# Mutating an antibody Fv against an ArsR-type helix-turn-helix protein

The target was an HTH arsR-type domain-containing protein from Actinomycetes.

Target sequence: MTLTRAERIELLQAVADPVRWAVLEELADTTKCVCDIRKRVPVPANLLSYHLKVLRDTGLVTATRRGRWIDYALADDARRLMHAALPGGPAEGPA

Starting Fv, with heavy (HC) and light (LC) chains each numbered sequentially: VH: DVQLKQSGPGLVQPSQSLSITCTVSGFSLTSNDVHWVRQSPGKGLEWLGVIETFGEKEYNAAFISRLTISKDNSKSQVFFKMNSLQANDTGIYYCGRARLPGYIEYWGQGTSVTVSS VL: DIQMTQTTSSLSASLGDRVTISCRASQDVYNLLNWYQQKPDGTVKLLIYYANKLQSGVPSRFSGSGSGTDYSLTISNLEQEDIATYFCQQNLNYPATFGGGTKLEIK

All structures and outcomes here are computed predictions, not measurements, and real binding may differ.

1. The first mutant combined HC L100D, LC Y30K and LC K53V. HC L100, in CDR-H3, lay against target S49, Y50 and K53; LC Y30, in CDR-L1, covered target P44 and L47; and LC K53, in CDR-L2, grazed target Y50. It ranked far worse than the starting design and could not be placed reliably on the target. Putting charges where hydrophobic side chains had packed was probably costly.

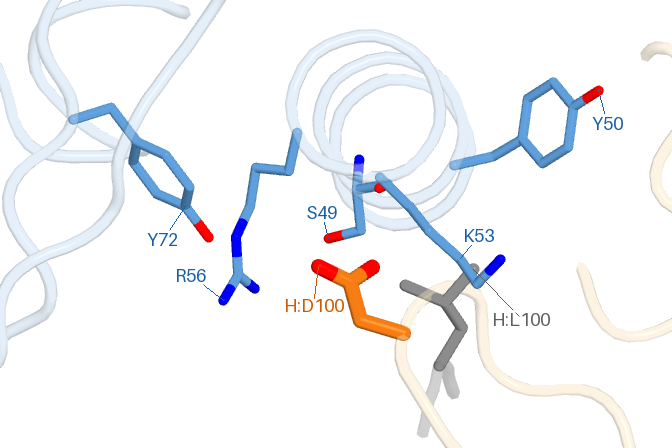
HC L100D overlaid on the earlier pose near target S49, Y50 and K53, with the old side chain gray, the new one orange and the target blue. Each close-up shows one of several predicted models, with close polar atoms joined by dashes; the text counts only contacts that most of the models share.

2. Next came LC Y50L, L92E and N93L. LC Y50, in CDR-L2, packed against target L47 and Y50 and hydrogen-bonded to H51. In CDR-L3, LC L92 rested on target P44 with its backbone bonded to N46, which LC N93 only brushed. Predicted binding was far weaker, with no dependable pose. Losing the ring and placing a carboxylate beside the target's proline were both plausible causes.

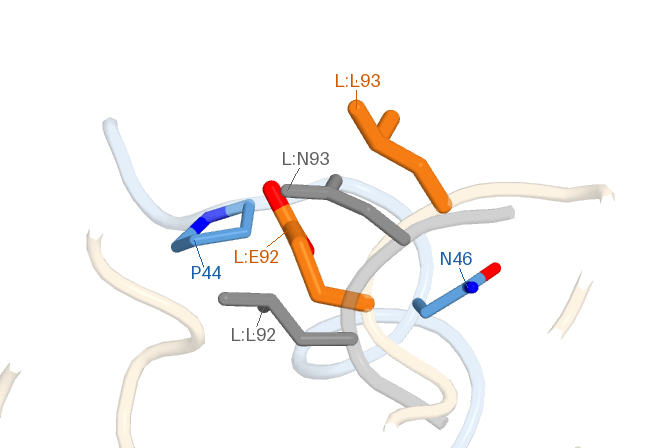
LC L92E and N93L with target P44 and N46.

3. HC T53Q lengthened a CDR-H2 residue that had no steady contact, while LC Y50F removed the hydroxyl from the ring lying on target L47 and Y50 and bonded to H51. This mutant ranked better, and both mutations were carried forward. LC F50 kept the packing without the hydrogen bond, and HC Q53 just reached target R65 and I70. The ring apparently mattered more than its hydroxyl, though either mutation could have supplied the gain.

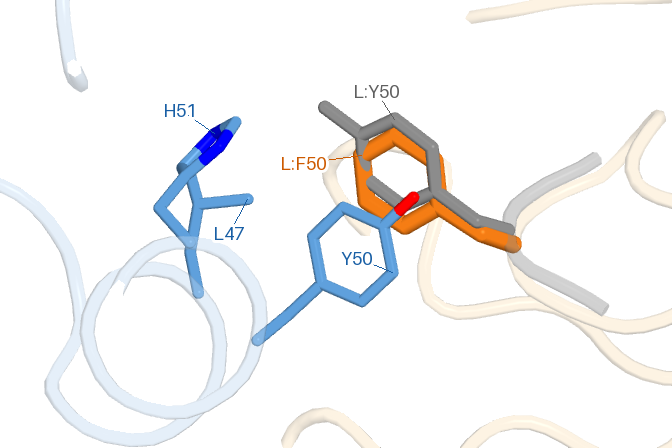
LC Y50F with target L47, Y50 and H51.

4. LC L32Y, F50I and L92T altered the side chains on target N46 and L47, on L47 and Y50, and on P44, respectively. The result was predicted to bind far more weakly than the best design so far, and its placement was uncertain. A bulkier residue at LC 32 in CDR-L1, together with shorter, β-branched ones nearby, may have spoiled the fit around target L47.

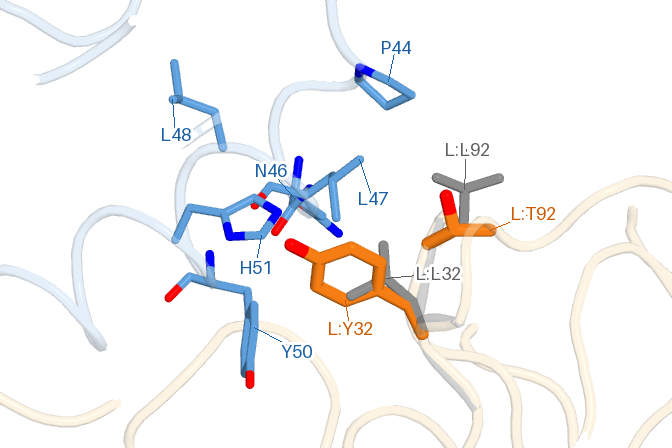
LC L32Y and L92T overlaid on the earlier pose near target P44, N46 and L47.

5. LC Y30L, L32F and F50I changed the residues surrounding target L47, which also touched target P44, N46 and Y50, respectively. The mutant ranked far worse and had no trustworthy pose. Since every replacement was hydrophobic, this patch seemed to need particular shapes as well as nonpolar surface.

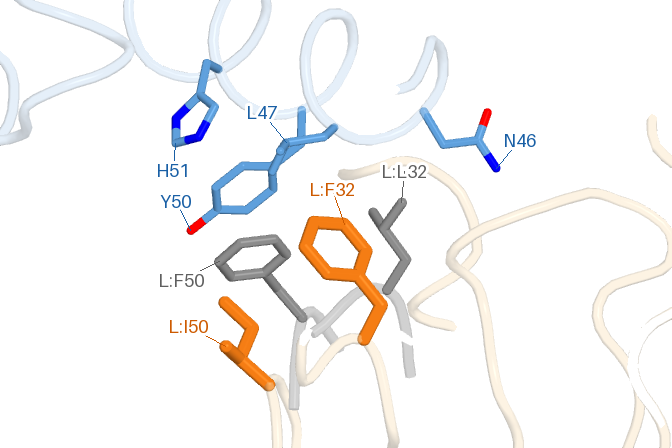
LC L32F and F50I with target N46, L47 and Y50.

6. HC R99E reversed a positive charge in CDR-H3 close to target K53, HC L100D replaced the leucine on target S49, Y50 and K53, and LC F50Y restored the hydroxyl to the ring on target L47 and Y50. Predicted binding was weaker. HC D100 formed salt bridges with target K53 and R56 but no longer packed on S49 or Y50, and HC E99 found no steady partner. LC Y50 lost target L47, HC P101 and LC L92 lost their contacts with target N46, and LC Y49 left target Y50. The ion pairs apparently could not pay for so much loosening along the helix.

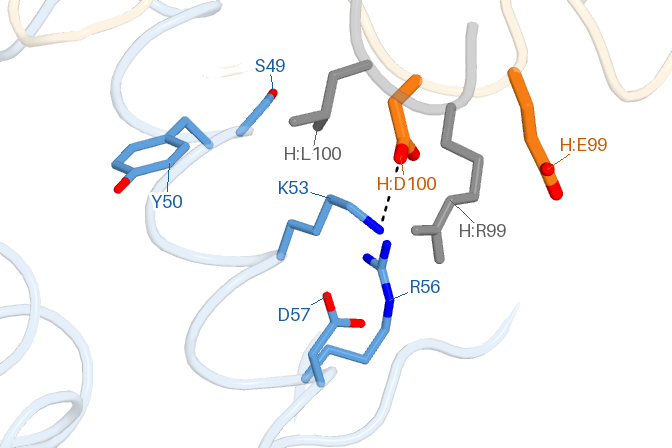
HC L100D and R99E with target S49, Y50, K53 and R56.

7. HC F54Y and P101G were tried with LC F50Y. HC F54, in CDR-H2, packed against target R65, R68 and I70, with its backbone bonded to R68; HC P101, in CDR-H3, touched target N46; and LC F50 lay on target L47 and Y50. This combination ranked far worse, yielding no reliable complex. The starting design had accommodated LC Y50, so suspicion fell on the added hydroxyl at HC 54 or a more flexible CDR-H3.

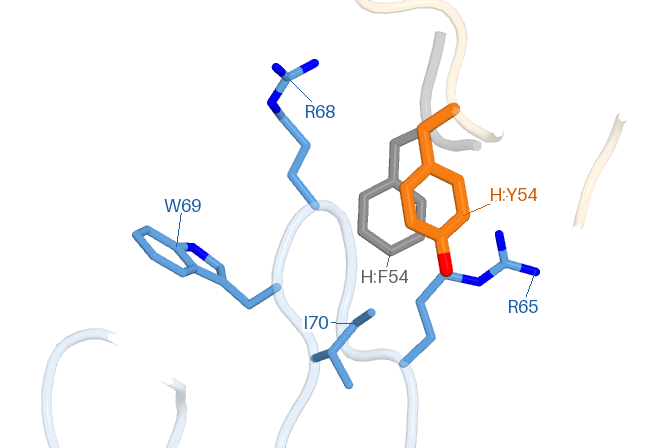
HC F54Y with target R65, R68 and I70.

8. HC F54Y, at the ring against target R65, R68 and I70, was now paired with LC L32G, which stripped the side chain from against target N46 and L47. The pair was predicted to bind far more weakly, without a credible pose. Glycine probably left a cavity, so the tyrosine's own effect remained unknown.

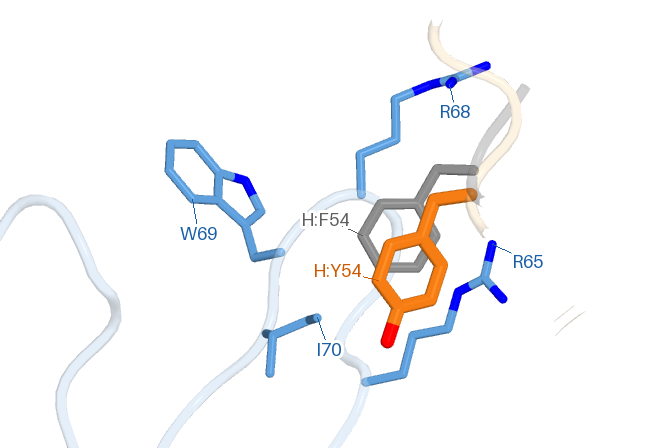
HC F54Y overlaid on the earlier pose near target R65, R68 and I70.

9. HC F54H put a smaller, polar ring where phenylalanine met target R65, R68 and I70, and HC L100W enlarged the residue on target S49, Y50 and K53. The mutant ranked worse. HC H54 stayed against target R65 and R68 and hydrogen-bonded to the R68 backbone, but lost I70. HC W100 lost target Y50, and the HC T30 backbone bond to target R65 disappeared. Each replacement had given up a hydrophobic partner, which may explain the decline.

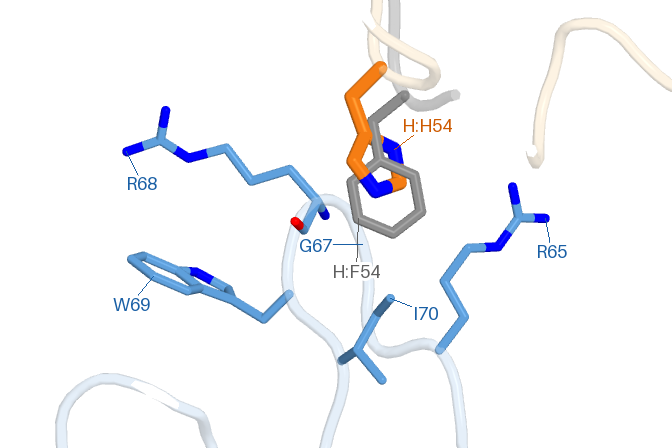
HC F54H with target R65, R68 and I70.

10. HC P101S replaced the proline on target N46, alongside LC F50Y at the ring on target L47 and Y50. Predicted binding was far weaker. Both new residues packed against target Y50, leaving N46 and L47. HC T30 also lost its bond to target R65, HC F54 its packing on target R68, and HC L100 its contact with target S49. Such scattered losses suggested that the Fv had shifted, perhaps because proline had been holding CDR-H3 in shape.

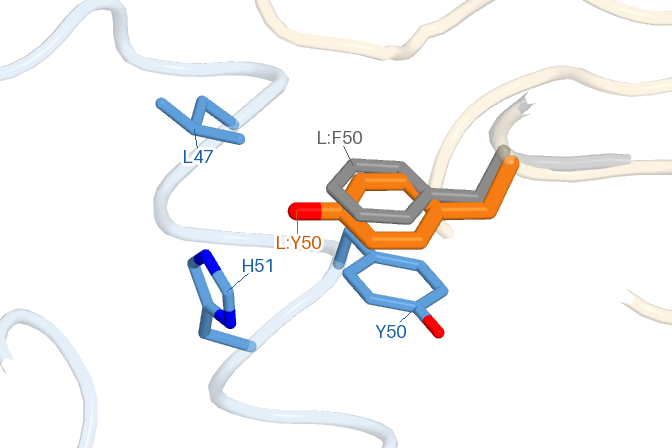
LC F50Y with target L47, Y50 and H51.

11. This mutant carried HC P101V, LC Y30T and LC N91K. HC P101 touched target N46, LC Y30 covered target P44 and L47, and the backbone of LC N91, in CDR-L3, bonded to target N46. It ranked far worse, and no pose was convincing. Losing the proline, shrinking the tyrosine or bringing lysine toward a basic target could each have contributed.

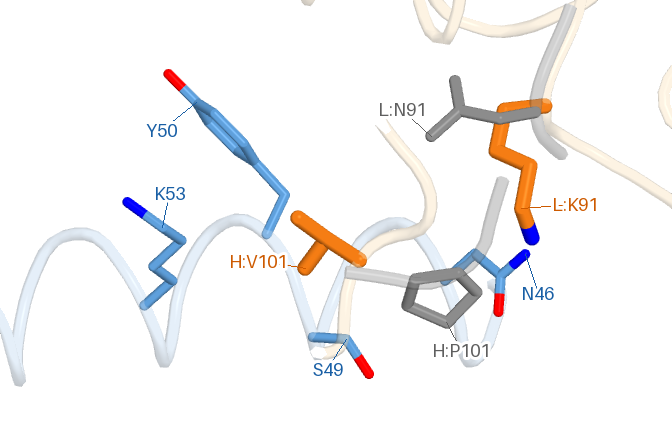
HC P101V and LC N91K overlaid on the earlier pose near target N46, S49 and Y50.

12. HC E56D shortened the CDR-H2 acid paired with target R68, and HC R99A removed the positive charge near target K53. The mutant was predicted to bind more tightly and became the best design so far. HC D56 kept the salt bridge, while HC A99 made no steady contact. Relief of charge repulsion was a reasonable explanation, although the shorter acid may also have helped.

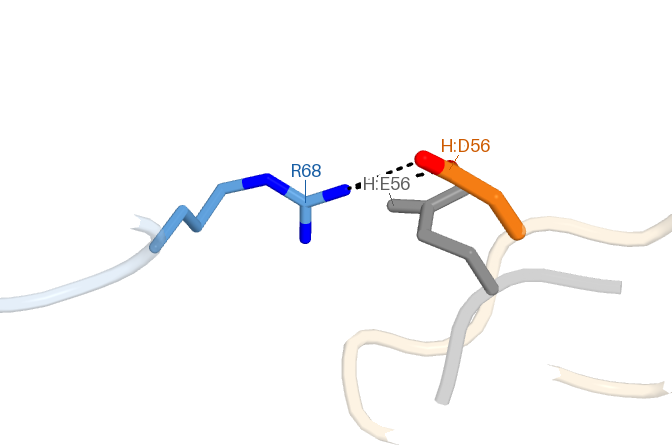
HC E56D with target R68.

13. LC Y30A truncated the ring on target P44 and L47, while LC L32F enlarged the leucine on target N46 and L47. Predicted binding was far weaker, and the Fv had no well-defined position. A ring at LC 32 apparently could not stand in for the one removed at LC 30, and may itself have crowded the helix.

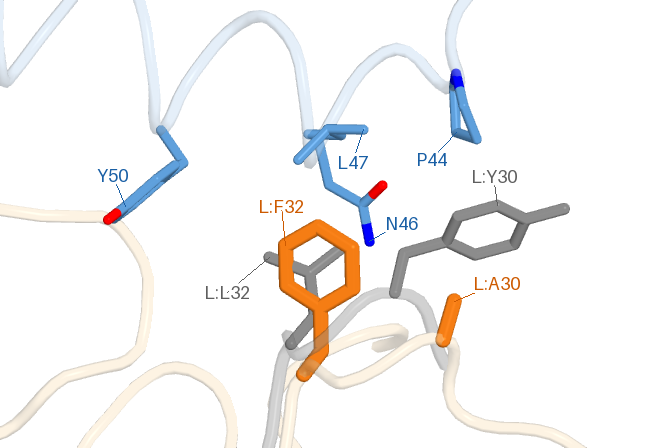
LC L32F and Y30A with target P44, N46 and L47.

14. HC T30I, HC K57T and LC Y49N were made together. HC T30, in CDR-H1, bonded to target R65 through its backbone; HC K57, in CDR-H2, had no steady contact; and the framework residue LC Y49 packed on target Y50. The mutant ranked about the same and was not kept. HC I30 retained the bond, as a main-chain interaction would allow, HC T57 made no steady contact, and LC N49 only skimmed target Y50. The framework ring therefore seemed dispensable.

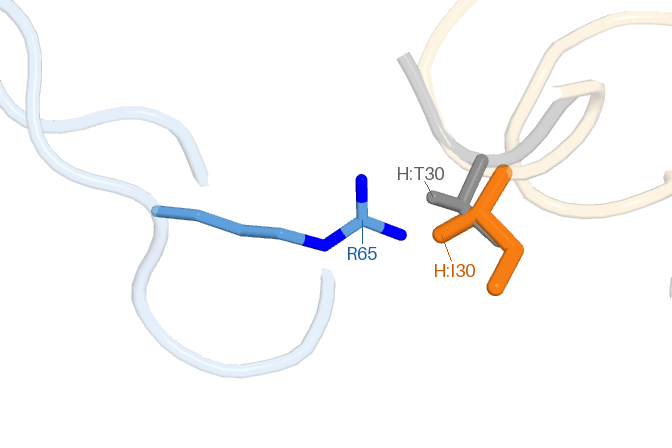
HC T30I with target R65.

15. HC T30I and LC Y49N, at the contacts with target R65 and Y50, were then combined with HC Y103E, at a CDR-H3 position with no steady target contact. This mutant ranked better, and all three mutations were kept. The backbone bond persisted, LC N49 again only grazed the target, and HC E103 had no steady partner, so the contacts did not explain the gain. Comparison with the previous mutant pointed to HC Y103E, perhaps through long-range attraction to this basic surface, unless HC K57T had masked a benefit of the shared mutations.

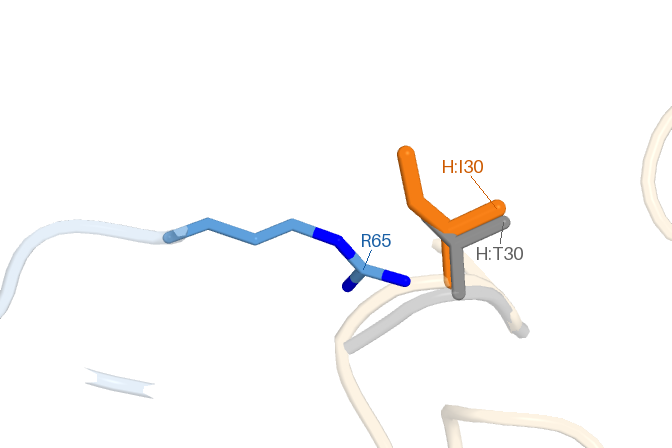
HC T30I beside target R65.

16. HC A99Q extended a side chain that barely reached target K53, and LC F50Y added a hydroxyl to the ring on target L47 and Y50. Predicted binding was essentially unchanged, and neither mutation was adopted. HC Q99 packed against target K53 and LC Y50 kept the ring's contacts, but HC Q53 lost a hydrogen bond it had been making to target R65. The gain and loss may have cancelled.

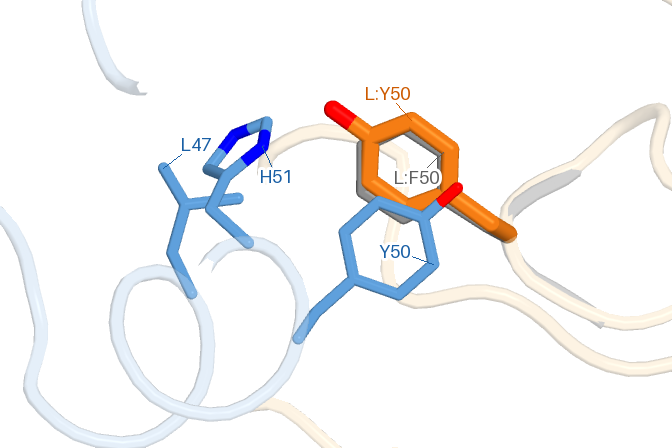
LC F50Y beside target L47, Y50 and H51.

The best design overall was mutant 15, carrying HC T30I, T53Q, E56D, R99A and Y103E with LC Y49N and Y50F. It ranked far better than the start, and its interface was predicted with confidence.

Final sequence: VH: DVQLKQSGPGLVQPSQSLSITCTVSGFSLISNDVHWVRQSPGKGLEWLGVIEQFGDKEYNAAFISRLTISKDNSKSQVFFKMNSLQANDTGIYYCGRAALPGEIEYWGQGTSVTVSS VL: DIQMTQTTSSLSASLGDRVTISCRASQDVYNLLNWYQQKPDGTVKLLINFANKLQSGVPSRFSGSGSGTDYSLTISNLEQEDIATYFCQQNLNYPATFGGGTKLEIK

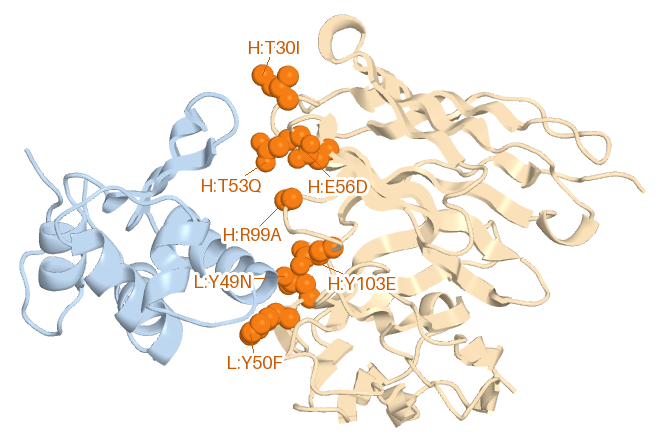
The final complex, with the target pale blue, the binder pale orange and the side chains that differ from the start as orange spheres.

Against this target, the predictions favored close hydrophobic packing on the helix and the loop residue P44 before it. LC Y30, L32 and an aromatic ring at LC 50 enclosed target L47, LC L92 covered target P44, and the backbones of LC N91 and L92 bonded to target N46. HC L100 lay across target S49, Y50 and K53, beside the rigid HC P101 on N46 and S49. On the target's strands and adjoining loop, the favored arrangement was HC F54 against R65, R68 and I70, an acid at HC 56 paired with R68, and hydrogen bonds to R65 from HC Q53 and the HC 30 backbone.

The predictions also leaned toward a neutral residue at HC 99 and possibly an acid at HC 103, while tolerating change at HC 30 and LC 49. They argued against trading packing for salt bridges, replacing HC P101 or F54, and resizing the side chains around target L47. Because mutations were always made in groups, these preferences for individual positions remain inferences.